The site on chemotaxis protein methyltransferase Cher2 poses a problem of mixed chemistry. An arginine-rich loop is flanked by acidic residues and lies beside a nonpolar patch of methionine, proline and aromatic rings, so a partner meets positive, negative and greasy surfaces close together. The binder here is an 85-residue minibinder that approaches with its first and fourth helices. All structures and binding effects described come from computation rather than measurement.

Target sequence: MAFTYFFRDMHTLELIIKHVVPYIAGRSKVRVWDAGCAMGPEPYSLAMLFAENLGHFAFRNFHIDATDLDASNQFGKSICEGVYKEDALRRIPRDYFKKYFQPDGMSGCFKINELIRSKVFYQRHDLLSLQPVGYGFSLVLCKNVLLHFQPSERIEVIKMFHGALAPGGYFAMEQTQKMPQEIEHLFEQVTSDGQLFRKSV

Starting binder sequence: QNHVSPENKEFIKRLRKLQDRMRDGEKDDKFEKDLRDLLDEIQEKKGISGSKLMKAFEASKSGSKLKEMHVLEQFENVIEELKAQ

Predicted structure:
Amino acid sequence: MAFTYFFRDMHTLELIIKHVVPYIAGRSKVRVWDAGCAMGPEPYSLAMLFAENLGHFAFRNFHIDATDLDASNQFGKSICEGVYKEDALRRIPRDYFKKYFQPDGMSGCFKINELIRSKVFYQRHDLLSLQPVGYGFSLVLCKNVLLHFQPSERIEVIKMFHGALAPGGYFAMEQTQKMPQEIEHLFEQVTSDGQLFRKSV
Amino acid sequence: QNHVSPENKEFIKRLRKLQDRMRDGEKDDKFEKDLRDLLDEIQEKKGISGSKLMKAFEASKSGSKLKEMHVLEQFENVIEELKAQ
């Protein structure tokens, strides 16, 4: 199984910061759904970026629902512990590393601190159930998952994400994915150079 | 089967050292020359392009943290190409 890594696809992450942070900056509750979170680098990367870009009050009530099918039931403990080997952390700028990680008992292992770990809540979830894990999300991020679905399944999953978004909320997927034509009317693509979408009213 | 030649292991080690120097704040002319020289050698001997990494580095000179993260990602991309050979 290929695992994701910290700050994967910085182009999409940069677009998220540019467009989503202004949308949520004045809100007292911020909910994010990271669908397909694997071993945790993606939701933790997102949490660190929001920690750096949100005001104190907005981040205090910030929440990521991190979900994965996790067919072998092996991600939950790893994601919740938030312990990674140093080789997995080389993509992290030194000041972020010093700020958000602490040594963890073993030589060469580091743990994400409680400021960030406390914002990520993992659960096993099958996207093909078409049951959202919640409602009122300011952002749904789903990267490197939809390519495994049939075209009709992708449409239904994205419609589920649309229903889970708050008014004006954002949906993001990987750069190689394309919004199905059948449901383009549900979204407004916010930039020509990325797969970031705002829910239409 | 993960099969990395001794030469590619040495290139990866050298890339990791440059990546660490950048994480420690180096972005001066000497660092840029060392990076360019290594990437040119890798392209000549292995056919792996360093152009995306060099472009990311040039963009990072503005001091933006997000641009630095782009550079760190591009280091990993070159390393993964070396591992896949």
């Amino acid at each position: 199984m290929a695992f994701t890594y910290f700050f994967r696809d910085m182009h999409t992450l940069e677009l998220i910061i540019k467009h989503v942070v202004p949308y949520i900056a004045g809100r007292s509750k911020v909910r994010v759904w990271d669908a397909g979170c694997a071993m945790g680098p993606e939701p933790y990367s997102l949490a660190m970026l929001f920690a750096e870009n949100l005001g104190h009050f907005a981040f205090r009530n910030f929440h990521i629902d991190a979900t994965d099918l996790d067919a072998s039931n092996q991600f939950g403990k790893s994601i919740c512990e938030g312990v990674y080997k140093e080789d997995a952390l080389r993509r992290i700028p030194r000041d972020y590393f010093k700020k958000y990680f602490q040594p963890d008992g073993m030589s060469g292992c580091f743990k994400i601190n409680e400021l960030i770990r406390s914002k990520v809540f993992y659960q096993r979830h099958d996207l093909l159930s078409l049951q959202p894990v919640g409602y009122g999300f300011s952002l749904v991020l789903c990267k490197n998952v939809l390519l495994h679905f049939q075209p009709s399944e992708r449409i239904e999953v994205i419609k589920m994400f649309h229903g889970a978004l708050a008014p004006g909320g954002y949906f993001a997927m990987e750069q190689t994915q394309k919004m199905p034509q059948e449901i383009e009317h549900l979204f407004e693509q916010v930039t020509s150079d990325g797969q970031l979408f705002r829910k239409s009213v | 089967q993960n099969h990395v030649s001794p030469e590619n292991k040495e290139f990866i080690k050298r890339l990791r050292k440059l990546q660490d120097r950048m994480r420690d704040g180096e972005k001066d002319d000497k660092f840029e020359k060392d990076l360019r020289d290594l990437l040119d050698e890798i392209q000549e001997k292995k056919g792996i392009s360093g152009s995306k990494l060099m472009k990311a580095f040039e963009a990072s000179k503005s001091g933006s943290k997000l641009k630095e993260m782009h550079v760190l990602e591009q280091f990993e991309n070159v390393i993964e190409e070396l591992k896949a050979q």

Each mutant is made from, and compared with, the working design, meaning the best binder so far.

## Mutant 1: Arg16 to Lys, Met69 to Phe

Set against the starting binder, the mutant with Arg16 to Lys and Met69 to Phe shows far superior predicted binding. In helix 1, Arg16 lies against the target's Arg90, like charge beside like. Lys16 still touches that residue, but adds a backbone hydrogen bond to it and a salt bridge to target Asp87. Binder Gln19 also gains hydrogen bonds to Arg90.

In helix 4, Phe69 takes over methionine's contacts with target Phe7, Met10, Pro93 and Tyr96, though not Leu49. A rigid ring plausibly suits this partly aromatic patch, but the two edits cannot be credited separately. Both enter the working design.

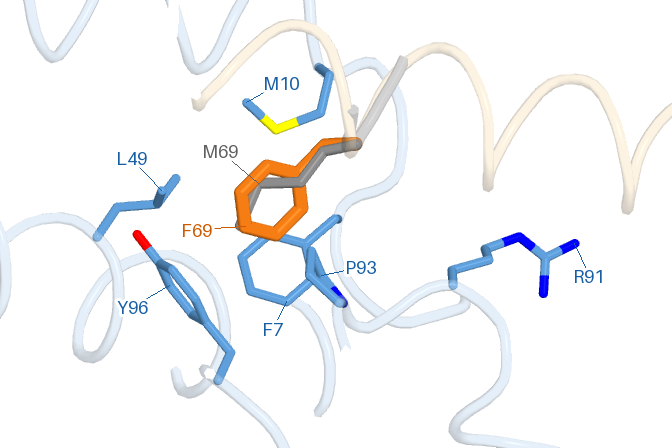
Met69 to Phe, with the old side chain gray, the new one orange, and target residues including Phe7, Met10, Pro93 and Tyr96 blue. The close-ups each come from a single predicted structure, whose polar contacts are dashed; the description keeps to bonds found in a majority of the models.

## Mutant 2: Arg23 to Tyr

Arg23 to Tyr is predicted to make the binder far less potent. The helix 1 arginine hydrogen-bonds to the backbone of target Leu89 and Ile92, despite positive charges nearby. Tyrosine bonds to the backbone of Arg90 and Ile92 instead, while binder Gln19 loses its bond to the Arg90 backbone and binder Glu76 its salt bridge to target Arg91. The ring seems to unsettle the wider network along the loop, and Arg23 stays.

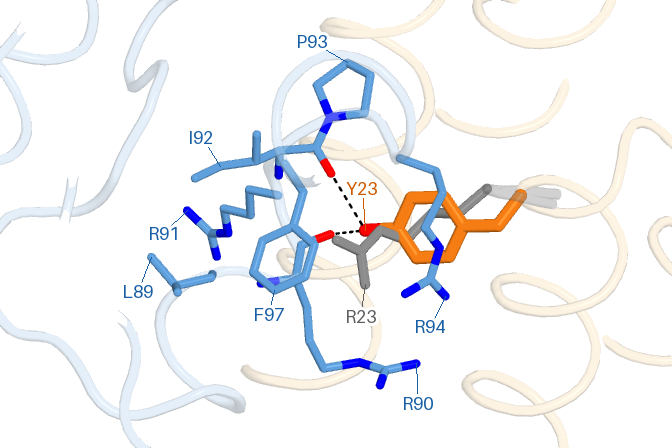
Arg23 to Tyr beside target residues Leu89 through Arg94 and Phe97.

## Mutant 3: Asp24 to Glu, Lys67 to Arg

Together, Asp24 to Glu and Lys67 to Arg loosen the modelled hold on the target. Glu24 keeps the helix 1 salt bridge to target Arg94 and adds packing against it. In helix 4, Lys67 only grazes target Glu14, and arginine finds no lasting partner. Preserving charge is apparently not enough, although either edit could be responsible. Neither is kept.

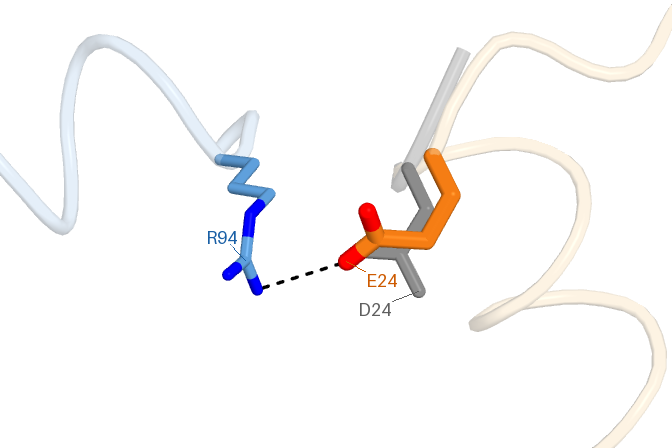
Asp24 to Glu beside target Arg94.

## Mutant 4: Lys16 to His, Leu72 to Phe

Lys16 to His with Leu72 to Phe appears to compromise predicted binding severely. In the working design, Lys16 pairs with target Asp87, and Leu72 in helix 4 rests on target Arg91, Ile92 and Pro93. The mutant cannot be placed reliably, so there are no new contacts to interpret. A shorter, mostly neutral histidine or a bulkier phenylalanine might each disturb the fit. Both are dropped.

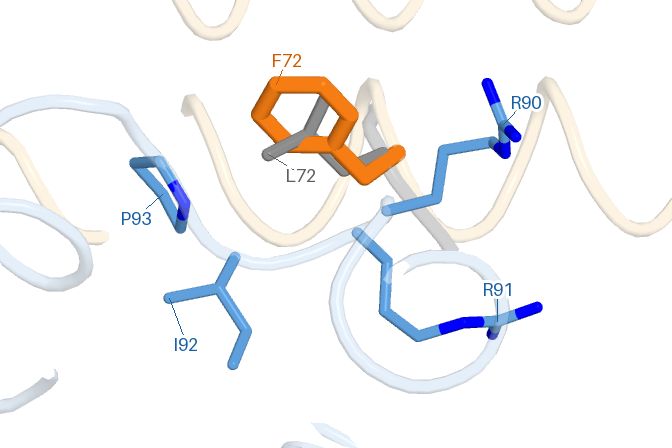
Leu72 to Phe with target Arg90, Arg91, Ile92 and Pro93.

## Mutant 5: Glu76 to Asp

Computed binding after Glu76 to Asp is weaker. Either acid at this helix 4 position forms salt bridges with target Arg90 and Arg91. With aspartate, however, binder Leu72 leaves target Ile92, and binder Gln19 loses its bond to the Arg90 backbone. Keeping the bridges with a shorter side chain may pull other contacts out of register. Glu76 remains.

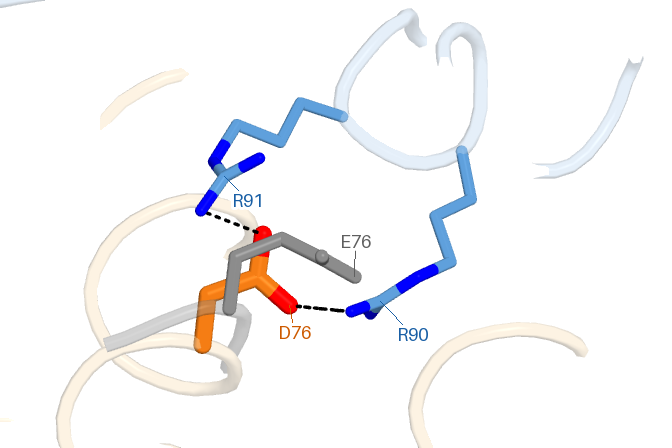
Glu76 to Asp with target Arg90 and Arg91.

## Mutant 6: Glu68 to Asp

The Glu68 to Asp mutant is essentially indistinguishable from the working design in predicted binding. Glu68, in helix 4, lies on target Pro93, close to the like charge of target Asp95. Aspartate withdraws from that charge but only brushes the proline, and binder Arg23 gains a main-chain hydrogen bond with target Arg94. Gains and losses may cancel, and the edit is not adopted.

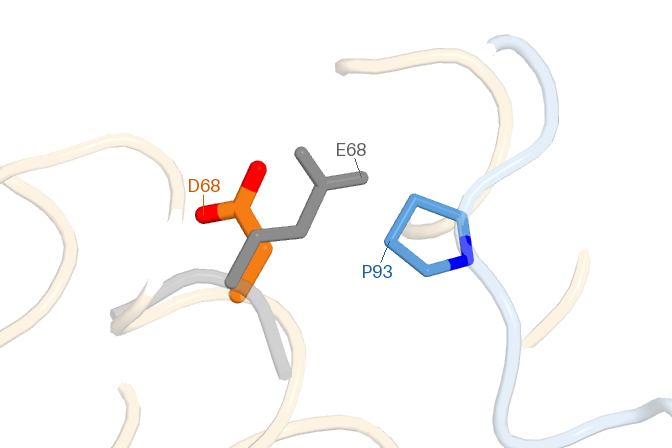
Glu68 to Asp beside target Pro93.

## Mutant 7: Lys16 to Glu

Lys16 to Glu is expected to yield a far less potent binder. Glutamate still leans on target Arg90, but the backbone hydrogen bond and the bridge to target Asp87 are gone. Binder Glu76 also loses its bridge to Arg90. An acid might look attractive beside an arginine, yet Asp87 seems the more important partner here. The lysine is retained.

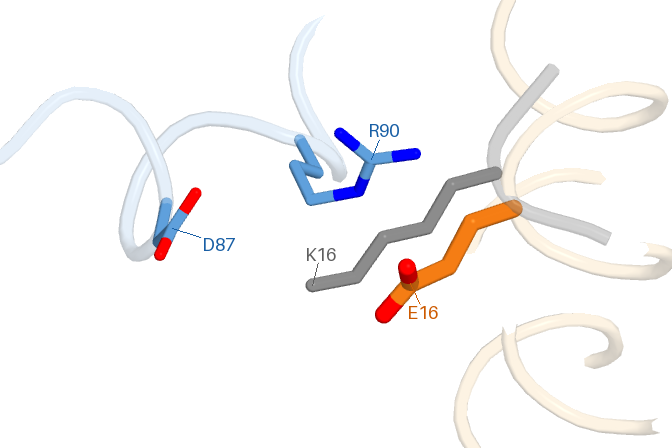
Lys16 to Glu with target Asp87 and Arg90.

## Mutant 8: Asp24 to Trp

Asp24 to Trp leaves the predicted grip looser. The indole lies against target Arg94 and Phe97, at the cost of the salt bridge to Arg94. Binder Gln19 loses its bond to the target's Arg90 backbone, and binder Leu66 comes off target Met10. The added nonpolar contact apparently fails to repay these losses, so Asp24 stays.

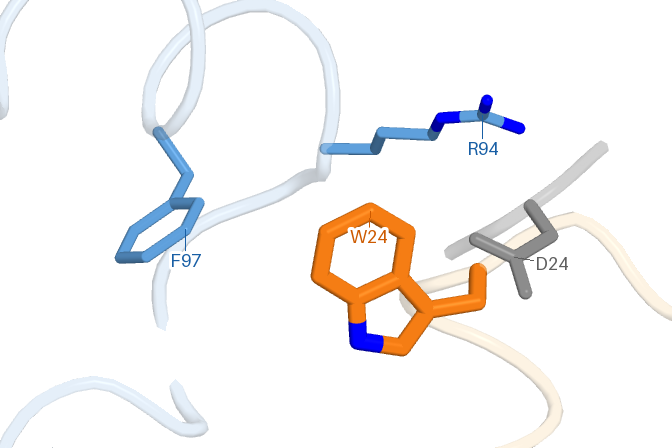
Asp24 to Trp with target Arg94 and Phe97.

## Mutant 9: Lys16 to Asp

In the calculations, Lys16 to Asp appears to impair binding greatly. Aspartate keeps the backbone hydrogen bond to target Arg90 and even forms a salt bridge with it, but gives up target Asp87. Binder Gln19, Leu66 and Glu73 also shed contacts. Both acids thus suggest that pairing with Asp87 matters more than complementing Arg90. The working design is unchanged.

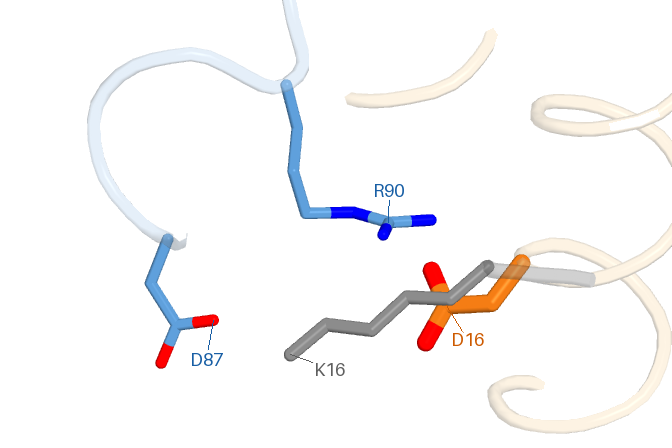
Lys16 to Asp with target Asp87 and Arg90.

## Mutant 10: Glu68 to Arg

Predicted binding after Glu68 to Arg is far stronger. Arginine preserves the packing on target Pro93 and turns the like-charge encounter with target Asp95 into a salt bridge, replacing binder Lys65 as its partner. Binder Arg23 gains the main-chain bond with target Arg94, but that also appears with Asp68, without net benefit. The likelier explanation is therefore the reversal of charge with packing intact. Arg68 joins the working design.

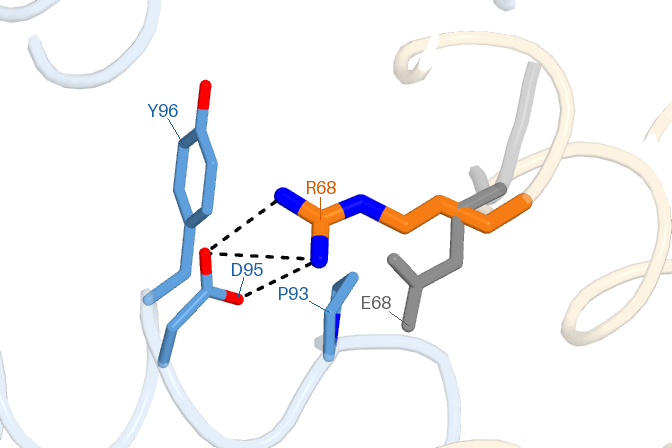
Glu68 to Arg with target Pro93, Asp95 and Tyr96.

## Mutant 11: Leu66 to Asp

Compared with the updated working design, Leu66 to Asp gives far inferior computed binding. The helix 4 leucine covers target Met10 and Glu14, whereas aspartate makes no persistent contact. Binder Lys67 loses its salt bridge to Glu14, and binder His70 its packing on target Met10 and His11. Removing a nonpolar group and placing an acid near Glu14 probably loosens this whole edge. Leu66 is kept.

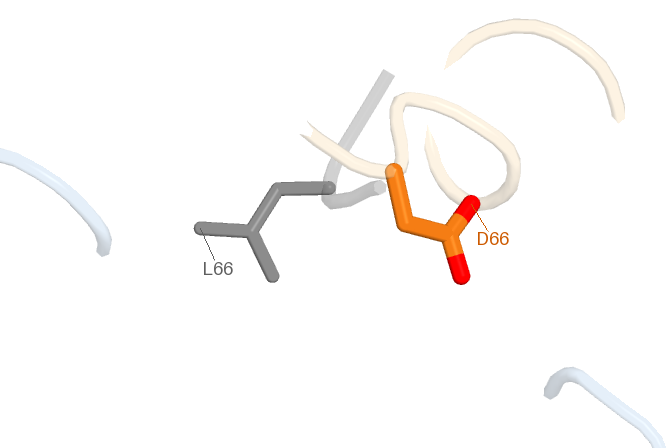
Leu66 to Asp, with the old binder superimposed on the new pose and no target residue near enough to draw.

## Mutant 12: His70 to Tyr, Leu72 to Tyr

His70 to Tyr plus Leu72 to Tyr is predicted to render the binder much less potent. His70, in helix 4, sits against target Met10 and His11 and hydrogen-bonds to Glu14, while Leu72 meets the target loop. No trustworthy arrangement emerges for the mutant, so crowding by the larger rings is only a guess, and neither edit can be singled out. Both are discarded.

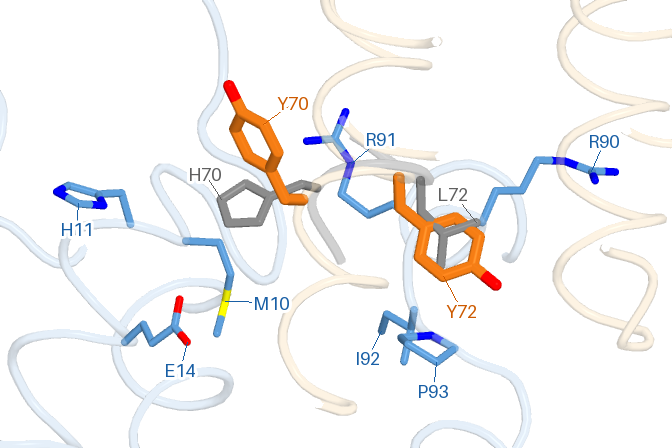
His70 to Tyr and Leu72 to Tyr with target Met10, His11, Glu14 and Arg90 through Pro93.

## Mutant 13: Lys67 to Tyr

Lys67 to Tyr slackens the modelled hold. In the current working design, the lysine forms a salt bridge with target Glu14, which tyrosine scarcely reaches. With no other contacts changing, the lost charge pair is the simplest explanation. Lys67 remains.

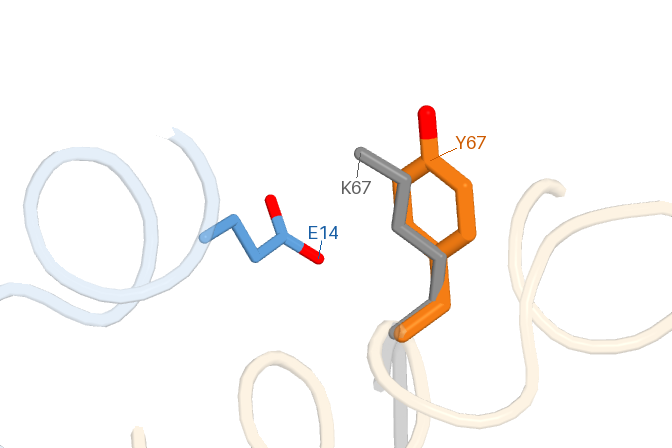
Lys67 to Tyr beside target Glu14.

## Mutant 14: Leu72 to Phe

Leu72 to Phe, now on its own, appears to cut predicted binding sharply. The ring keeps leucine's contacts with target Arg91 and Pro93 but misses Ile92. Over on helix 1, binder Gln19 loses its hydrogen bonds to target Arg90, and binder Asp20 its bridge to target Arg94. An aromatic ring may seat poorly on this loop, which would also fit mutants 4 and 12. The leucine stays.

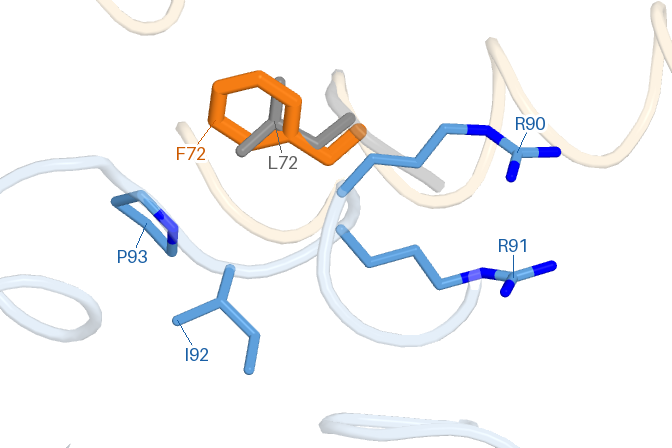
Leu72 to Phe with target Arg90 through Pro93.

## Mutant 15: Lys16 to Gln, Glu76 to Ile

After Lys16 to Gln and Glu76 to Ile, computed binding is far weaker. Gln16 merely rests on target Arg90, without the backbone bond or the Asp87 bridge. Ile76 touches target Tyr5 and Arg91 but cannot pair with Arg90 as glutamate does. Binder Gln19 and Asp20 also lose polar contacts, and gains at binder Arg23 and Glu73 apparently do not compensate. Each edit's share is unresolved, and neither is carried forward.

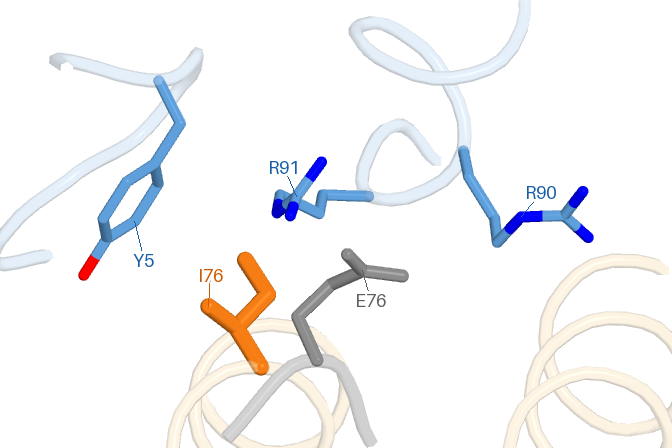
Glu76 to Ile with target Tyr5, Arg90 and Arg91.

## The resulting design

The best design overall is mutant 10, carrying Arg16 to Lys, Glu68 to Arg and Met69 to Phe. It is predicted to bind far better than the start, with a confidently modelled interface.

Final binder sequence: QNHVSPENKEFIKRLKKLQDRMRDGEKDDKFEKDLRDLLDEIQEKKGISGSKLMKAFEASKSGSKLKRFHVLEQFENVIEELKAQ

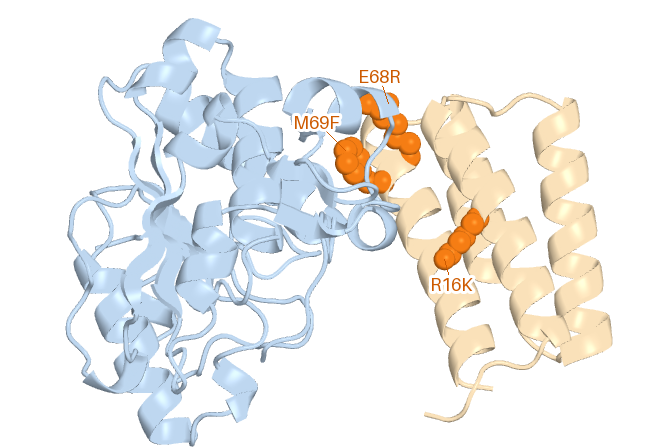
The final complex, with the target pale blue, the binder pale orange and side chains that differ from the start as orange spheres.

## What this target wants

On binder helix 1, the predictions favor a polar network. Lys16 reaches target Asp87, Gln19 and Arg23 hydrogen-bond to the target loop's backbone, and Asp20 and Asp24 meet its neighboring arginines.

On helix 4, they favor nonpolar packing, with Leu66 on target Met10, Leu72 against the loop, and Phe69 in the aromatic patch, although Phe69 is never tested alone. Around these, binder Lys67 and His70 engage target Glu14, Arg68 pairs with target Asp95, and glutamate at 76 serves the target's arginines better than aspartate.

The predictions argue against acids at binder positions 16 and 66, aromatic rings at 23 and 72, and trading the salt bridges at 24 or 67 for bulk. Although the site is rich in arginine, they favor matching each charge to its local partner, with positive side chains facing the target's Glu14, Asp87 and Asp95.